Client: How does a small protein grip a patch of beta strands where oily side chains lie among charged ones? That is the problem at this site on WD repeat domain phosphoinositide-interacting protein 4 from Timema, and I have a 76-residue minibinder to start from.

Target sequence: MKSPEAMASGRGVLNLRFNQDQGCFSCCMETGLRIYNVDPLVEKAHFGMELMGSVGYCEMLYRTNLLAIVAGGARPKFADNTVLVYDDISKKFVLEFTFSSFVKNVKLRRDKLVVVLSHQIHVFSFPSPCQRLFTVETRVNNLGLCEVSPIVSAERQLLVFPGHKLGSVQLVVSIN

Starting binder: MRMVQFTSDVRSTAKAKELVEKFIKNKEEQYGPDPNIRIRFKAKLYDMDTDEEIDLDDESANGRRLRLELTAEIEE

Consultant: Every structure and binding verdict here is computed, and none is measured. The binder's first strand runs along the target's Val94 to Ser100, joined by backbone hydrogen bonds, while its third strand and loops meet charged target residues. Each candidate is compared with the incumbent, the best design so far.

Client: The binder's Met3, in the first strand, touches the target's Leu95, Phe97 and Cys130. What about Met3 to Gln?

Consultant: It ranks far worse. Gln keeps the backbone pairing and the Leu95 contact, and hydrogen-bonds to the Cys130 backbone, but loses Phe97. The binder's Thr7 also loses its bond to Ser100. A polar amide probably suits this oily spot less than methionine does.

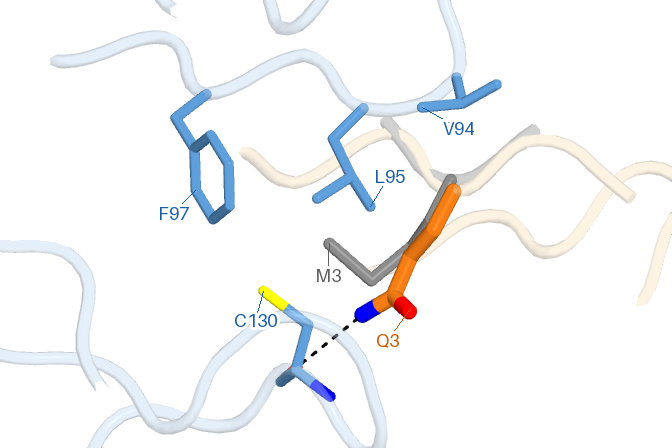
Met3 to Gln, with the old side chain in gray, the new one in orange and the target's Val94, Leu95, Phe97 and Cys130 in blue. Each close-up shows one of several predicted models, with close polar atoms joined by dashes; the discussion ignores those that don't recur across predictions.

Client: Next door, the binder's Val4 rests against the target's Glu96. And Val4 to Ile?

Consultant: That ranks about the same, so Val stays. Ile also rests on Glu96, and its extra carbon apparently finds nothing more to hold.

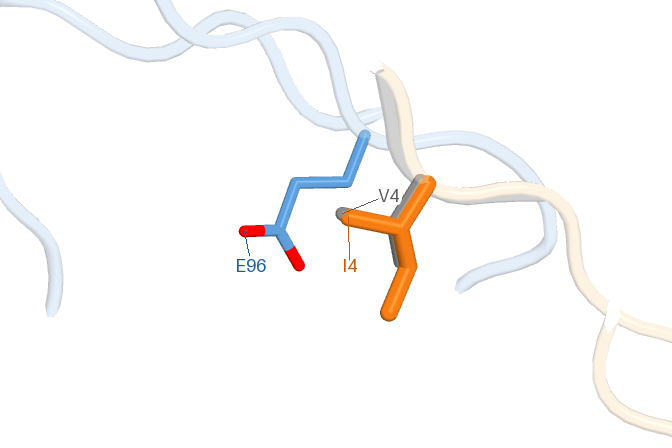
Val4 to Ile, with the target's Glu96.

Client: What if Met3 to Glu replaces the side chain lying on Leu95, Phe97 and Cys130?

Consultant: The candidate is a far poorer predicted binder, with no reliable placement on the target. Burying a charge among those nonpolar groups is likely costly, in keeping with the Gln result.

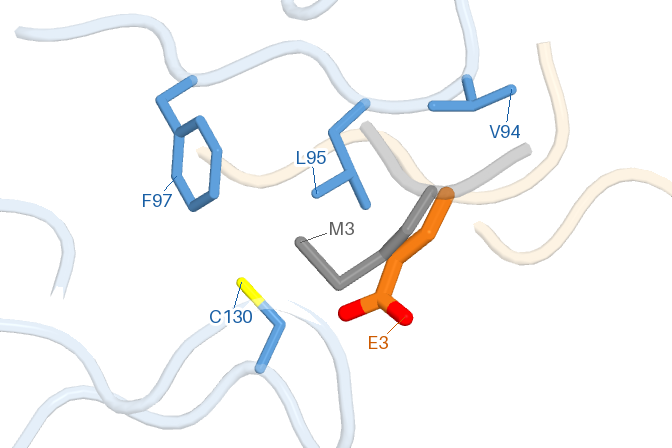
Met3 to Glu, with the target's Val94, Leu95, Phe97 and Cys130.

Client: Arg65, in a binder loop, forms a salt bridge with the target's Glu137. How does Arg65 to Ile fare?

Consultant: It underperforms in silico. Ile makes no lasting contact with the target, so the lost charge pair is the likely cost.

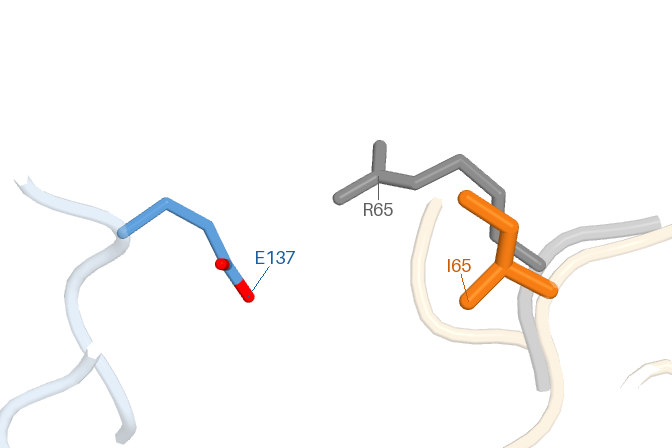
Arg65 to Ile, with the target's Glu137.

Client: The binder's Thr7, in the first strand, pairs its backbone with Thr98 and Ser100 and leans on Phe99. What about Thr7 to Asp?

Consultant: This ranks far worse, and the predicted docking becomes uncertain. Asp is a poor strand former, and its charge is probably unwelcome beside an aromatic ring.

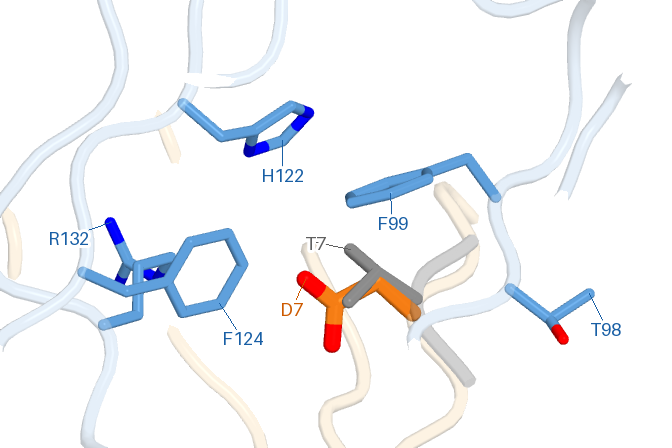
Thr7 to Asp, with the target's Thr98, Phe99, His122, Phe124 and Arg132.

Client: And Thr7 to Pro, at the same spot against Thr98, Phe99 and Ser100?

Consultant: It underperforms badly in silico, again without a dependable pose. Proline has no backbone NH to donate and distorts strands, which plausibly breaks the pairing.

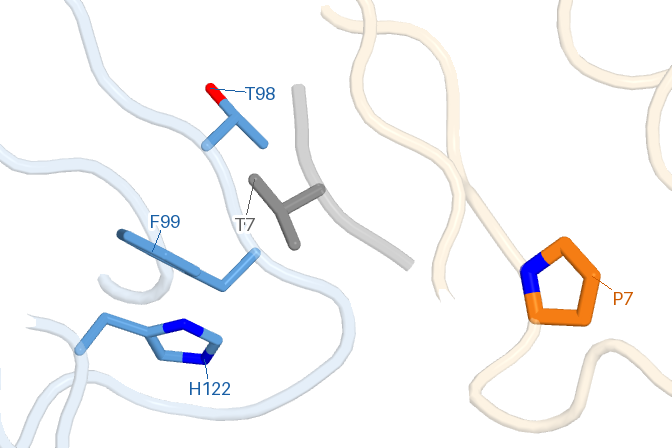
Thr7 to Pro, laid onto the earlier design's pose, with the target's Thr98, Phe99 and His122.

Client: Thr7 to Val keeps the shape that touches Phe99 but drops the hydroxyl. What happens?

Consultant: The result is a poorer predicted binder. Val keeps Thr98 and Phe99 but loses the backbone bond to Ser100, and the binder's Arg67 gives up its salt bridge to Glu137 as it settles against Arg132. Val seems to gain no new packing to offset this.

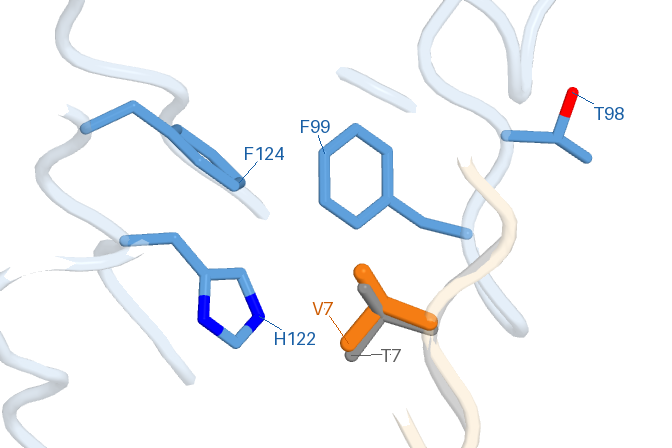
Thr7 to Val, with the target's Thr98, Phe99, His122 and Phe124.

Client: That Arg67, in the third strand, touches the target's His122 and Thr135 and pairs with Glu137, but sits near the like-charged Arg132. What about Arg67 to His?

Consultant: It ties with the incumbent in silico, and Arg stays. His touches only Arg132. Relief from repulsion may balance the lost contacts.

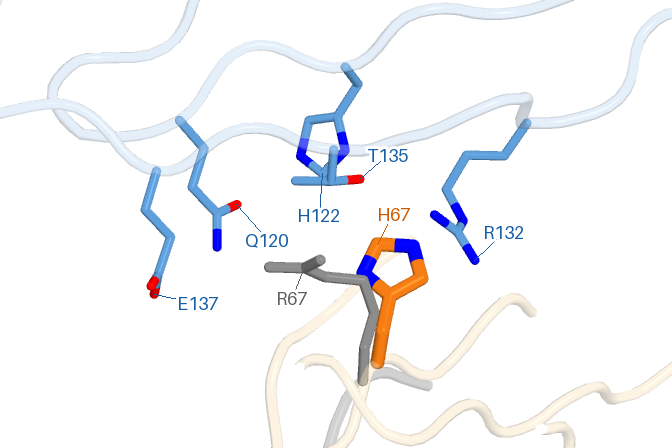
Arg67 to His, with the target's Gln120, His122, Arg132, Thr135 and Glu137.

Client: On the same binder strand, Glu69 lies against the target's Arg132 and forms a salt bridge with it. And Glu69 to Ala?

Consultant: That ranks far worse. Ala has no stable hold on the target. The binder's Gln5 gains a bond to the Cys130 backbone, but Met3 loses Phe97 and Thr7 loses Ser100, suggesting that the salt bridge helps seat the wider interface.

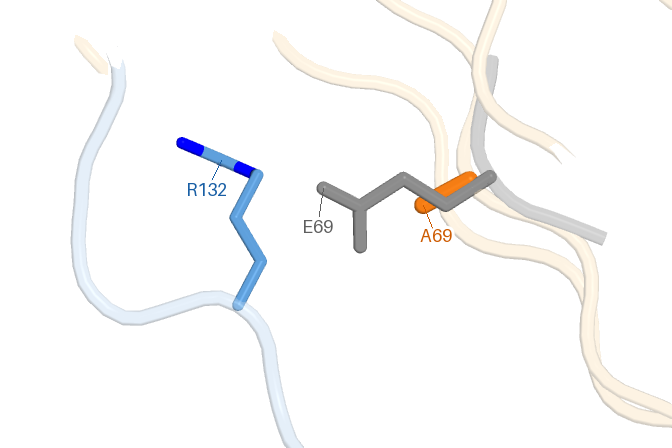
Glu69 to Ala, with the target's Arg132.

Client: Asp9, in the binder's first strand, hydrogen-bonds to Gln120 but is close to the target's negative Glu137. How about Asp9 to Tyr?

Consultant: It is a much poorer predicted binder, and no trustworthy complex emerges. The ring may be too bulky, or the Gln120 bond may matter. This edit cannot separate the two.

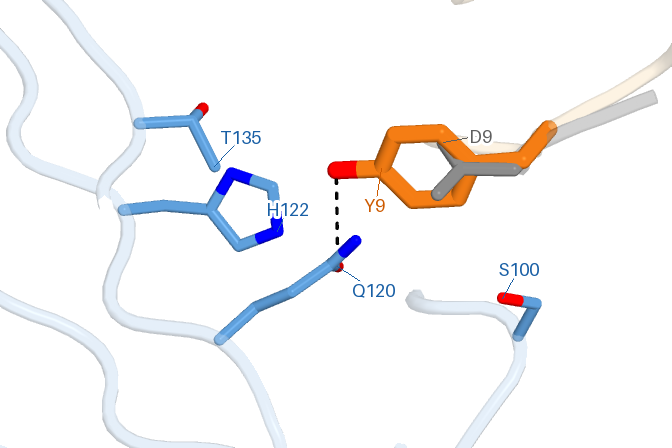
Asp9 to Tyr, with the target's Ser100, Gln120, His122 and Thr135.

Client: What does Glu69 to Trp do, in place of the acid paired with Arg132?

Consultant: It ranks far worse, leaving the binder's position unresolved. Tryptophan can stack on arginine, but here it apparently cannot replace the charge, and it may crowd the site.

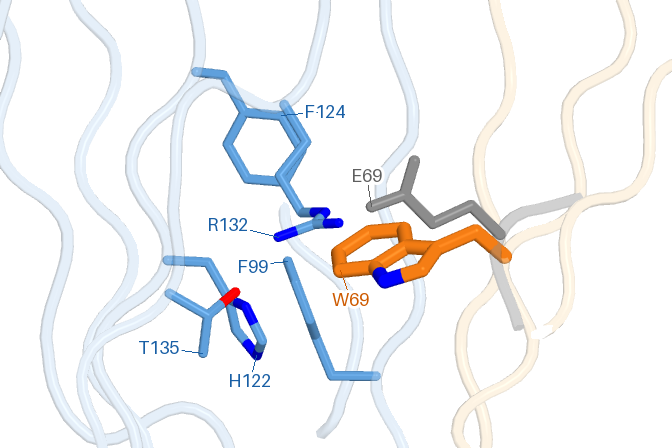
Glu69 to Trp, with the target's Phe99, His122, Phe124, Arg132 and Thr135.

Client: And Thr7 to Ile, where Thr touches Phe99 and pairs with Thr98 and Ser100?

Consultant: This outperforms the incumbent in silico and takes its place. Ile keeps those contacts and also reaches the target's Phe124. The binder's Arg67 moves onto Arg132, leaving His122 and Glu137. Val also costs that salt bridge but falls short of Phe124, so the extra reach is the likely advantage.

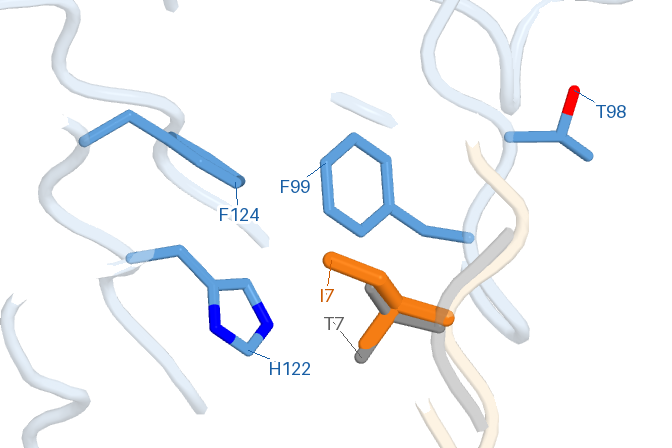
Thr7 to Ile, with the target's Thr98, Phe99, His122 and Phe124.

Client: With Ile7 in place, Arg67 rests on Thr135 and the like-charged Arg132. What about Arg67 to Trp?

Consultant: The candidate ranks far worse. Trp touches His122 and Arg132, but the binder shifts, and Arg2 takes over the backbone bond that Met3 makes to the target's Val94. Since the smaller His is tolerated in the starting design, bulk is the likely trouble.

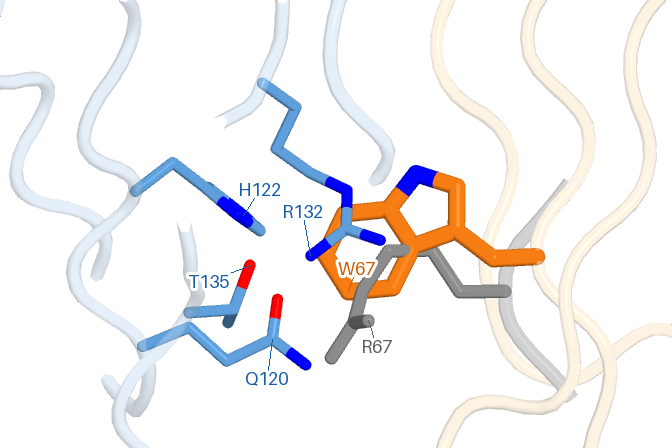
Arg67 to Trp, with the target's Gln120, His122, Arg132 and Thr135.

Client: Val4 still rests on the target's Glu96. How does Val4 to Glu do?

Consultant: It underperforms by a wide margin in silico, with no convincing bound arrangement. The two acids probably repel, and Glu favors a strand less than Val or Ile does.

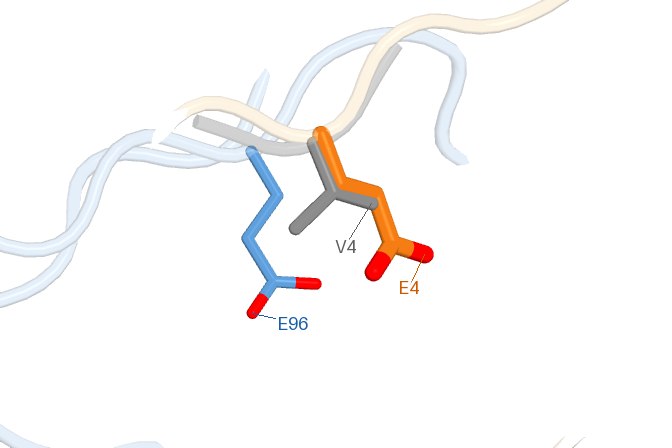
Val4 to Glu, laid onto the earlier design's pose, with the target's Glu96.

Client: Glu69 to Asp shortens the side chain that lies on Arg132 and pairs with its charge. What follows?

Consultant: It ranks worse. Asp keeps the salt bridge but not the packing. The binder's Asp51 loses its own bridge to Arg132, Met3 loses Phe97 and Ile7 loses Ser100, despite new contacts from Gln5 and Ile7. With Ala and Trp, this suggests that both charge and length matter.

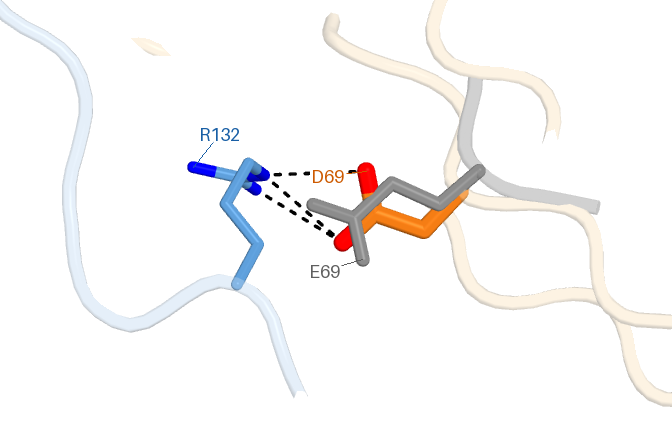
Glu69 to Asp, with the target's Arg132.

Client: Met48, in a binder loop, only grazes the target's Gln120 and Glu137. What about Met48 to Ala?

Consultant: It is a better predicted binder and becomes the incumbent. Ala itself makes no persistent contact. Arg67 leaves its packing on Arg132 and regains the Glu137 salt bridge, while Asp9 sits near Glu137 again and Ile7 loses Ser100. Removing Met may give Arg67 room, but these mixed changes do not settle the cause.

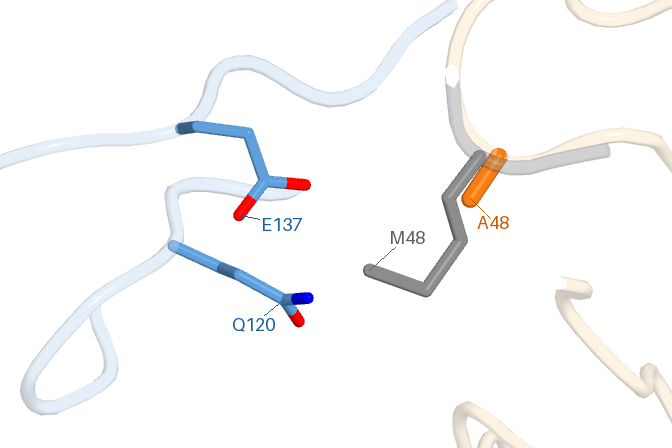
Met48 to Ala, with the target's Gln120 and Glu137.

Client: Which design comes out on top?

Consultant: The one carrying Thr7 to Ile and Met48 to Ala. It ranks far better than the start, and its interface is predicted with confidence.

Final binder: MRMVQFISDVRSTAKAKELVEKFIKNKEEQYGPDPNIRIRFKAKLYDADTDEEIDLDDESANGRRLRLELTAEIEE

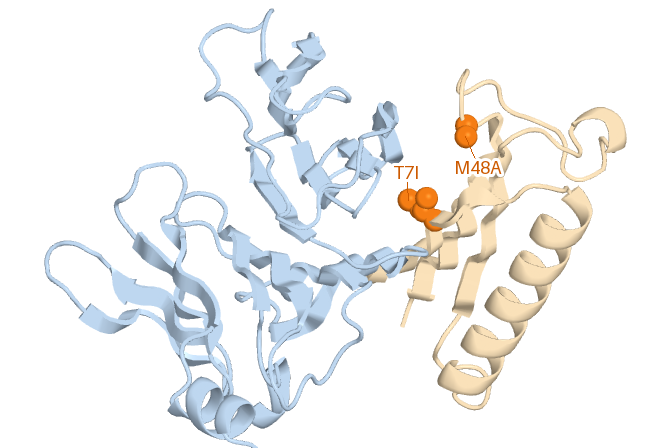
The final complex, with the target in pale blue, the binder in pale orange and the changed side chains, Ile7 and Ala48, as orange spheres.

Client: So what does this target want from a binder?

Consultant: The predictions favor a strand whose positions 3, 5 and 7 pair with the backbone of the target's Val94, Glu96 and Thr98. They favor nonpolar Met at 3 against Leu95 and Phe97, Val or Ile at 4, and Ile at 7, long enough to reach both Phe99 and Phe124.

Around that strand, they favor Glu69 against the target's Arg132, Arg65 against Glu137, Asp9 by Gln120 and a small residue at 48. Position 67 takes Arg or, in the starting design, His. The binder's Arg2, Asp51 and Glu76 also form salt bridges, but their importance is untested.

The predictions disfavor polar side chains at 3, acids at 4 or 7, Pro or Val at 7, large aromatics at 9, 67 or 69, and removing the charge at 65 or 69. Even shortening the acid at 69 carries a predicted cost.